A tryptophan in a loop is the landmark of this site on the bacterial [ribosomal protein bS18]-alanine N-acetyltransferase. The site also takes in helices, strands and a loop with adjacent tyrosines. All structures and binding outcomes here come from computer prediction, with nothing measured in the lab.

The target sequence: MNIRASEETDLARILQIENSVFQNSAWTRAMISDELTLNVDRKTWVIDSNKELVGYCMLRYGPNEVHLVNMAVDPSLQKMGIGKKLLIHFLDNIPKYSSAYLEVKRGNFPAIKLYLNAGFKDISIREGYYPDGEDAIVMCLNK

The starting minibinder, 82 residues long: ESEEKRAVREALQPYFPDDADIEPEKIEDGDEAIYRVTVRVRNARGRTTEQFFIARVVPDGDDPETERPLRVYLLPRPVFDN

In silico complex, binder last:
Amino acid sequence: MNIRASEETDLARILQIENSVFQNSAWTRAMISDELTLNVDRKTWVIDSNKELVGYCMLRYGPNEVHLVNMAVDPSLQKMGIGKKLLIHFLDNIPKYSSAYLEVKRGNFPAIKLYLNAGFKDISIREGYYPDGEDAIVMCLNK
Amino acid sequence: ESEEKRAVREALQPYFPDDADIEPEKIEDGDEAIYRVTVRVRNARGRTTEQFFIARVVPDGDDPETERPLRVYLLPRPVFDN
């Protein structure tokens, strides 16, 4: 498996995964396209398996902080450690003295465990954050 | 309409048709407000589809003596396999 910076030609494959994972909460083609545009305030890392893109994570940068705003893995390839590889790569490539933030469904115990093991800590709860009324846990890692 | 709701609509509008119904609802108040946003679009068959977003609205500037622009982040949730 190979992790690399995204390219604009990845749009169709990323959108395919995005729609499969997020359904009616998926970002539009235009939103994904904007995240893939070269800009100092954003970065998308992708992971390839057998020459096919199978996962991605999207980051937004602010002063001394990085926000993991989107992450997905091809549903057919889940439980193969792809999410963990993307997470480790993301954390290895953020600036020193930065804080990393994310939101995760309160009931997503596998993801929460993954983030805790990587050094994230839960810092607050946002009630009713998701469309189904489920709460989000806000997690933070200080580098 | 509040300045925060207008900022959320303006951040989302470019991604949807001009007649899309963009409804921000504040779910967390404070220095950084959180909005759940429902976007409704009528498709070619006359049916309405819904999409959902989370928007974080922050002041973009430190000077309380001037109007500070609002910065909007669109936040889907990260998802992992189990």

Replacements are always in the binder, and each mutant is compared with the reference, the best design so far.

Predicted affinity after Glu28Ile, Glu50Val and Phe53Trp stands below that of the reference. Isoleucine cannot keep the binder's loop salt bridge to target Arg126, and tryptophan adds bulk where Phe53 meets target Trp27 and Met31. Glu50 only grazes target Asn24. The mutant has no reliable pose, and the blame cannot be divided.

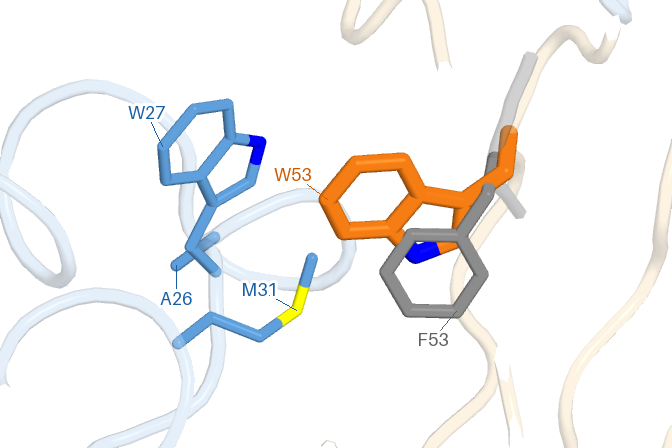
Phe53Trp beside target Ala26, Trp27 and Met31, with the old side chain gray, the new one orange and target residues blue. These views use one predicted model apiece and draw its polar contacts as dashes; the text goes by what most predictions agree on, which may be fewer bonds.

Tyr15Val yields a binder expected to grip the target less firmly. From the binder's first helix, Tyr15 rests against target Ala30 and Met31 and hydrogen-bonds to Asp34. The mutant's placement is uncertain, but valine plausibly lacks both the reach and the hydroxyl for that job.

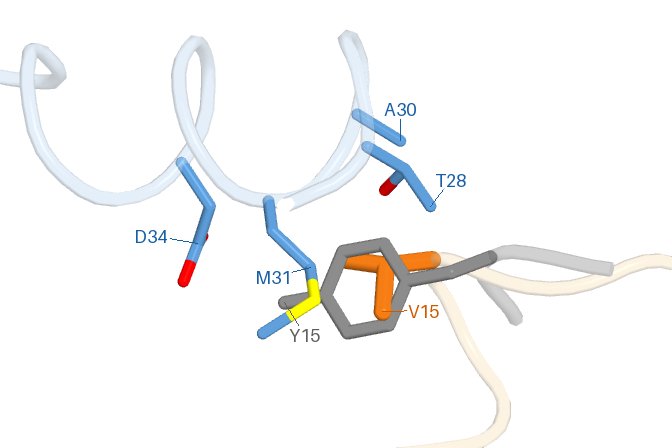
Tyr15Val with target Thr28, Ala30, Met31 and Asp34.

Introduced into the reference, Asp81Tyr produces little net change in predicted binding. This binder loop residue only brushes target Gln78, so there may be little to lose. The tyrosine cannot be placed dependably, and the aspartate stays.

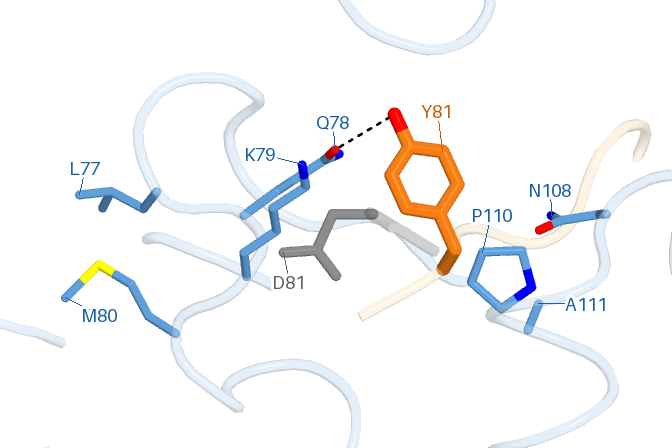
Asp81Tyr near target Gln78, Lys79 and Pro110.

With Tyr15Val, Ile34Gln and Gln51Ser together, affinity will probably decrease. Besides the Tyr15 contacts, this puts at risk those of two binder strand residues: Ile34 against target Arg126 and Tyr129, and Gln51 hydrogen-bonded to the backbone of target Ala26. No trustworthy pose emerges, and Tyr15Val could account for the drop alone.

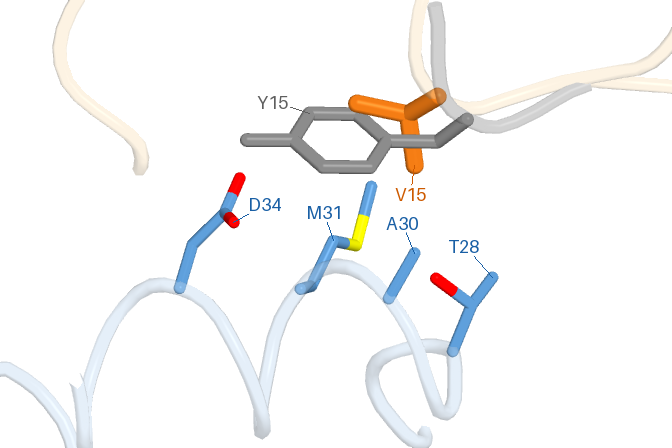
Tyr15Val, overlaid on the earlier pose, with target Thr28, Ala30, Met31 and Asp34.

With Glu28Asp applied, binding is presumably maintained. The shorter acid keeps a charge suited to target Arg126, though the model is too uncertain to show whether the salt bridge survives. Glu28 is kept.

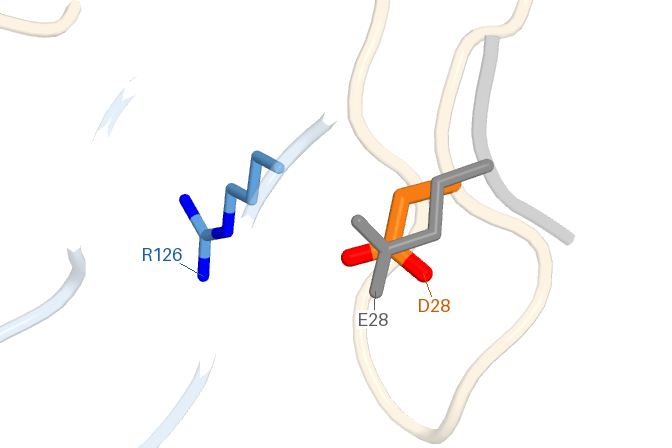
Glu28Asp beside target Arg126.

Computed affinity after Ile27Leu, Phe80Tyr and Asn82Asp is about level with the reference. Among these binder loop residues, Ile27 skims target Glu127 to Tyr129, Phe80 sits against target Met71, Gly83, Ala111 and Leu114, and Asn82 touches target Lys79. The replacements are conservative in shape, which may explain the tie, but their contacts are unresolved. None is retained.

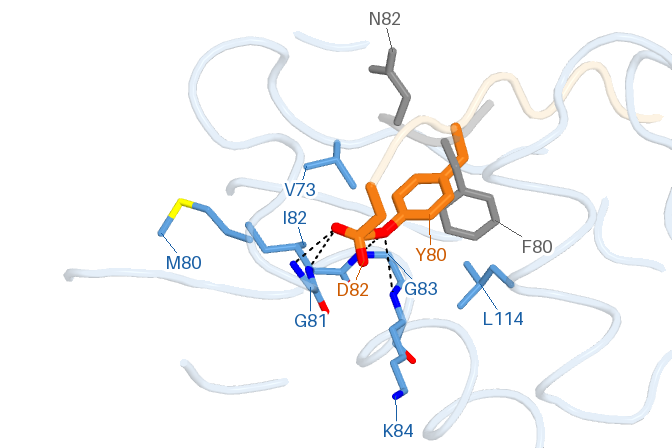
Phe80Tyr and Asn82Asp near target Val73, Gly83, Lys84 and Leu114.

Ile27Thr gives a binder predicted to hold on about as firmly. Threonine is just as peripheral, grazing only target Glu127. Elsewhere, binder Glu32 gains a salt bridge to target Arg126 while binder Gln51 loses its hydrogen bond, among shifts that apparently even out. The reference stands.

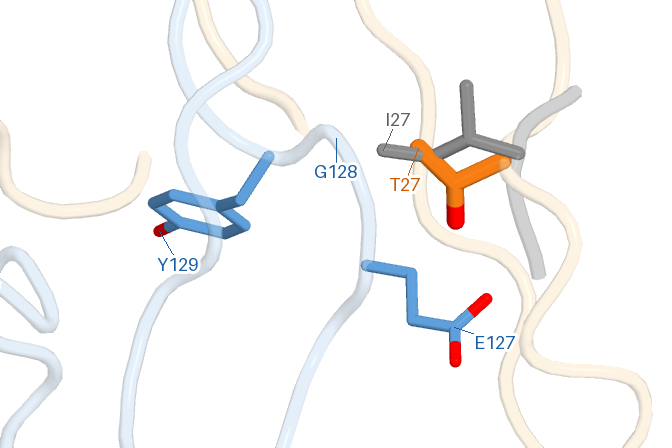
Ile27Thr beside target Glu127, Gly128 and Tyr129.

Phe52Gln, Arg77Glu and Pro78Leu together produce a predicted loss in binding. Binder Phe52 pairs its backbone with target Asn24 and lays its ring against Asn24 and Pro131. On the binder's last strand, Arg77 contacts target Tyr130, and Pro78 lightly touches target Met71 and Glu103. Losing the ring could be costly, but without a credible pose no single cause can be assigned.

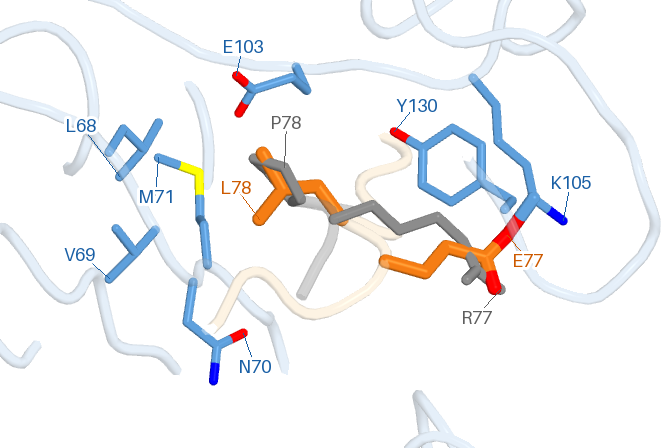
Arg77Glu and Pro78Leu near target Met71, Glu103, Lys105 and Tyr130.

Given Pro76Ser, Arg77Glu and Asn82Gln, affinity will probably increase by a large margin. Binder Ser76 keeps proline's contacts with target Trp27 and Asn70 and adds a backbone hydrogen bond to Val69; unlike proline, serine has a backbone NH to offer. Binder Glu77 still meets target Tyr130 and now forms a salt bridge with Lys105, which arginine would tend to repel.

The binder's Gln82 makes only glancing contacts, while its Tyr73 gains target Arg60 and His67. Backbone pairing and charge matching are likely contributors, though neither is isolated here. This mutant becomes the reference.

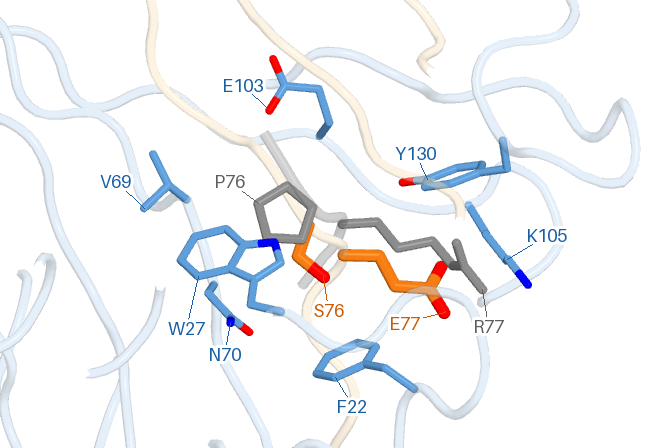
Arg77Glu and Pro76Ser with target Trp27, Val69, Asn70, Lys105 and Tyr130.

With Glu77Asn applied, binding is presumably reduced. The neutral amide hydrogen-bonds to the backbone of target Glu103 but gives up Lys105 and Tyr130, and binder Tyr73 loses target His67 and Val69. The new bond seems a poor trade for the salt bridge.

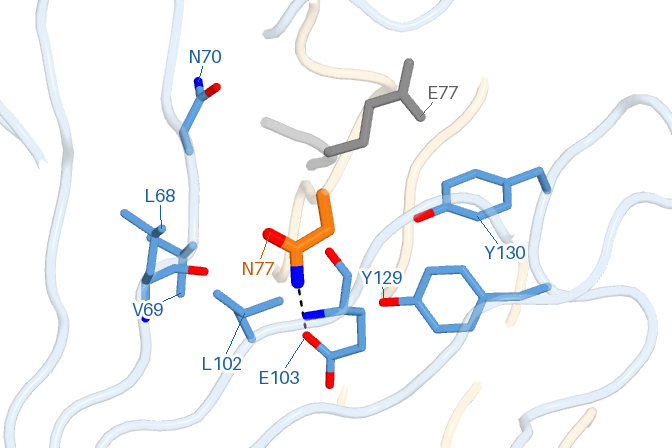
Glu77Asn near target Glu103, Tyr129 and Tyr130.

Modelled affinity after Leu75Ile stands above that of the reference, and the replacement is carried forward. Both side chains lie against target His67 and Val69, so the contacts do not explain the gain. Beta-branched isoleucine may simply suit this binder strand better.

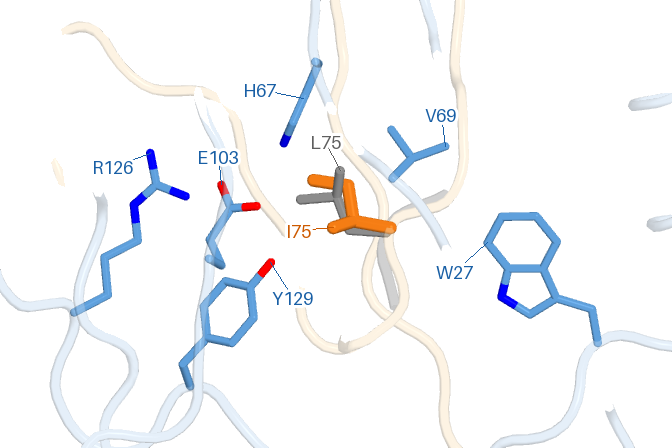
Leu75Ile beside target His67 and Val69.

Pro78Leu, this time alone, yields a binder expected to grip more firmly. Leucine keeps proline's contacts with target Leu68 and Met71 and extends to Asn70 and Leu102, apparently filling a largely hydrophobic patch. Binder Asp29 also gains a salt bridge to target Arg126, and binder Glu77 reaches target Phe22. This is the new reference. Arg77Glu and Pro78Leu both featured in an earlier losing mutant, which casts suspicion on Phe52Gln, although the background differed.

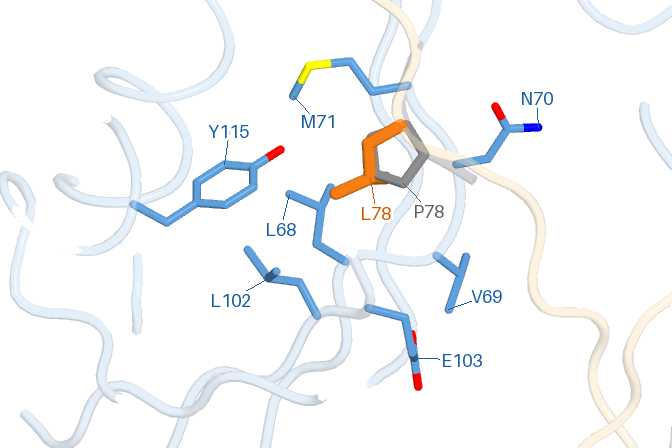
Pro78Leu among target Leu68, Asn70, Met71 and Leu102.

Introduced together, Ile34Leu, Ile75Val and Glu77Phe produce a loss in computed binding. Binder Leu34 keeps target Arg126 but not Tyr129, while Val75 keeps the same partners. Phe77 lies against target Ser25 and Tyr129 to Pro131, abandoning the Lys105 salt bridge and the backbone bond to Met71. Binder Val79 also loses its backbone pairing with target Met71 and Val73. A disturbed last strand is a plausible cause, though the replacements cannot be separated.

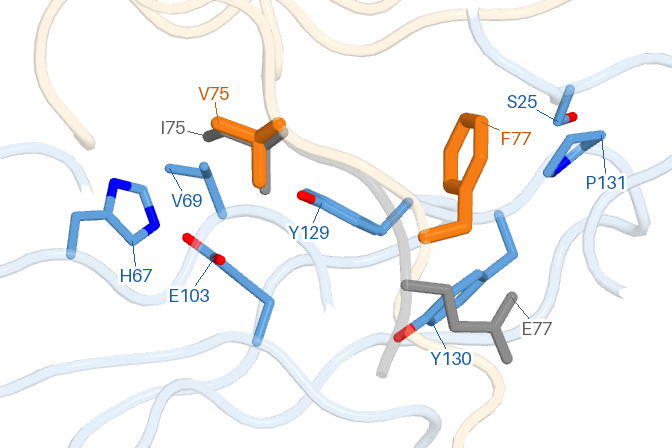
Glu77Phe and Ile75Val with target Ser25, His67, Val69, Tyr129, Tyr130 and Pro131.

With Leu74His, Asp81Gln and Gln82Tyr, affinity will probably fall sharply. On its binder strand, His74 keeps target Trp27 and Met31 and adds a hydrogen bond to Trp27, but puts a polar ring on a greasy surface. At the binder's tail, Gln81 loses target Lys79 and the backbone hydrogen bond to Gln78, and Tyr82 leaves target Pro110 without finding a lasting partner. Salt bridges reshuffle elsewhere, and no one replacement can be blamed.

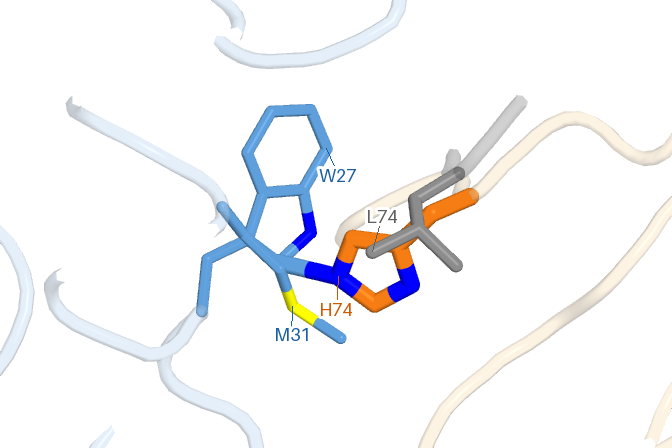
Leu74His beside target Trp27 and Met31.

With Glu77Met applied, binding is presumably weakened. Methionine retains target Phe22 and Tyr130 but loses the Lys105 salt bridge and the backbone bond to Met71. New binder hydrogen bonds to target Tyr101 do not appear to compensate, suggesting that similar length cannot substitute for charge.

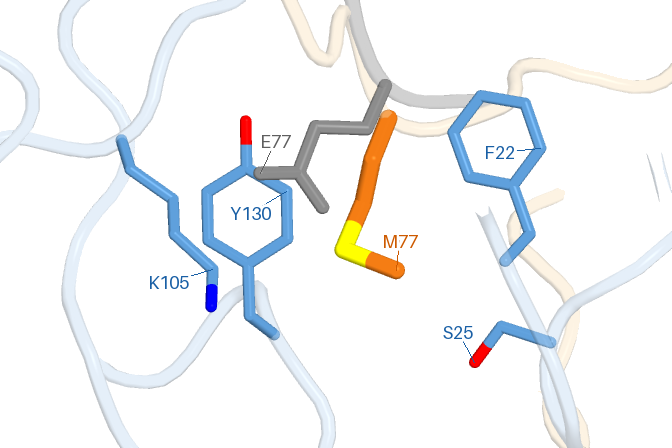
Glu77Met with target Phe22, Ser25, Lys105 and Tyr130.

Predicted affinity after Glu32Met stands roughly level with the reference. This binder loop position swaps a faint touch on target Arg126 for contact with Tyr101. It seems to matter little, and glutamate stays.

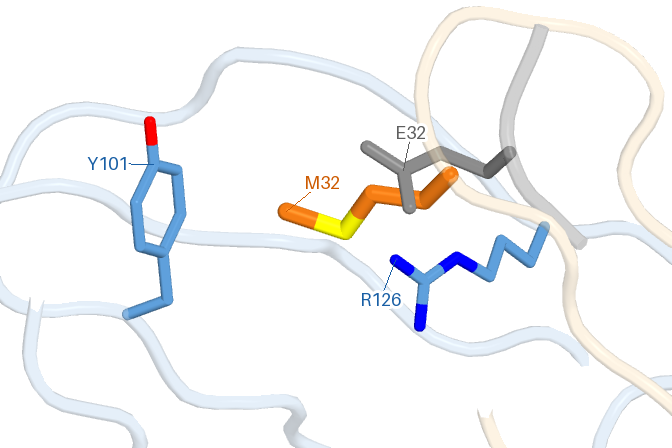
Glu32Met near target Tyr101 and Arg126.

Glu77Ala yields a binder expected to hold the target less firmly. Alanine keeps only target Tyr130, and binder Val79 loses its backbone bond to target Val73. As with asparagine and methionine, the missing link to target Lys105 is the likely common thread.

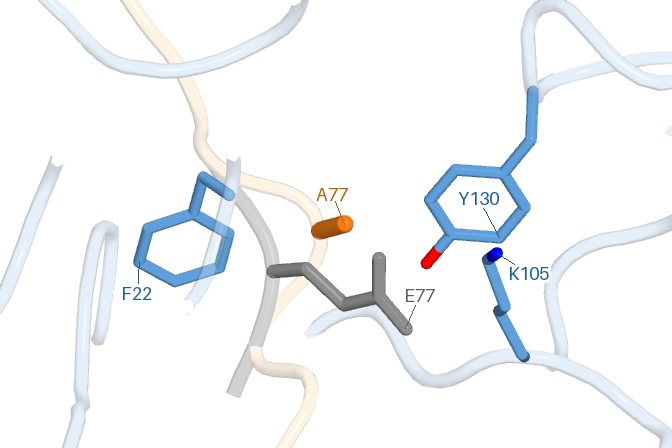
Glu77Ala with target Phe22, Lys105 and Tyr130.

Leu12Lys, Leu78Met and Asp81Lys produce a large predicted loss in binding. Leu12, in the binder's first helix, has no persistent target contact, so a charge there might act through the fold. Met78 changes the shape facing target Leu68 and Leu102, and Lys81 reverses a charge beside target Lys79. With no dependable pose, these remain guesses.

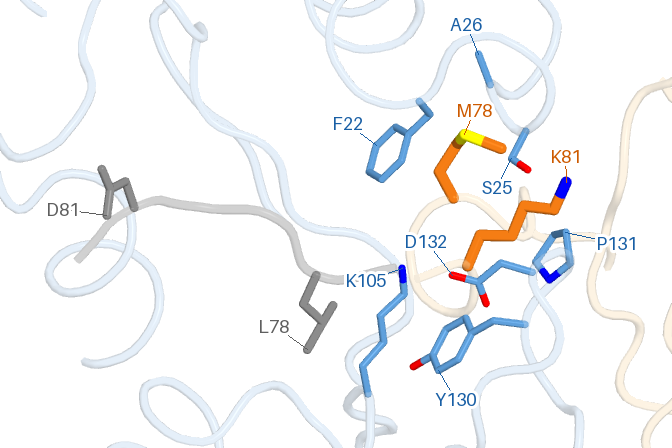
Leu78Met and Asp81Lys, overlaid on the earlier pose, with target Phe22, Lys105 and Tyr130 among the residues drawn.

The best design overall carries Leu75Ile, Pro76Ser, Arg77Glu, Pro78Leu and Asn82Gln. It is predicted to bind far better than the start, with a confidently modelled interface.

Its sequence: ESEEKRAVREALQPYFPDDADIEPEKIEDGDEAIYRVTVRVRNARGRTTEQFFIARVVPDGDDPETERPLRVYLISELVFDQ

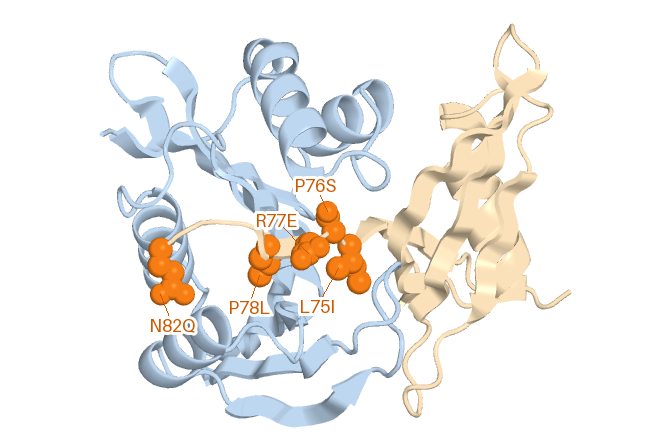
The final complex, with the target pale blue, the binder pale orange and side chains that differ from the start as orange spheres.

For this target, the predictions favor a binder whose residues 76 to 79 pair by backbone with target Val69, Met71 and Val73, with serine and leucine in place of the prolines at 76 and 78. Glutamate at 77, facing target Lys105, is the best-supported side chain requirement. Isoleucine is preferred at 75 against target His67 and Val69, and Leu78 suits the patch around target Leu68 and Leu102.

Around that core, the models favor binder Tyr15 for reaching target Asp34. They also retain hydrophobic Phe53 and Leu74 on target Trp27 and Met31, Ile34 on Tyr129, Phe52 on Pro131 and Phe80 near Leu114, though none of these is tested alone. Binder positions 27 and 32 look tolerant. Avoid neutral residues at 77 and valine at 15, and be wary of polar replacements at 52 or 74 and of lysine at 81, which appear only in combinations predicted to bind worse.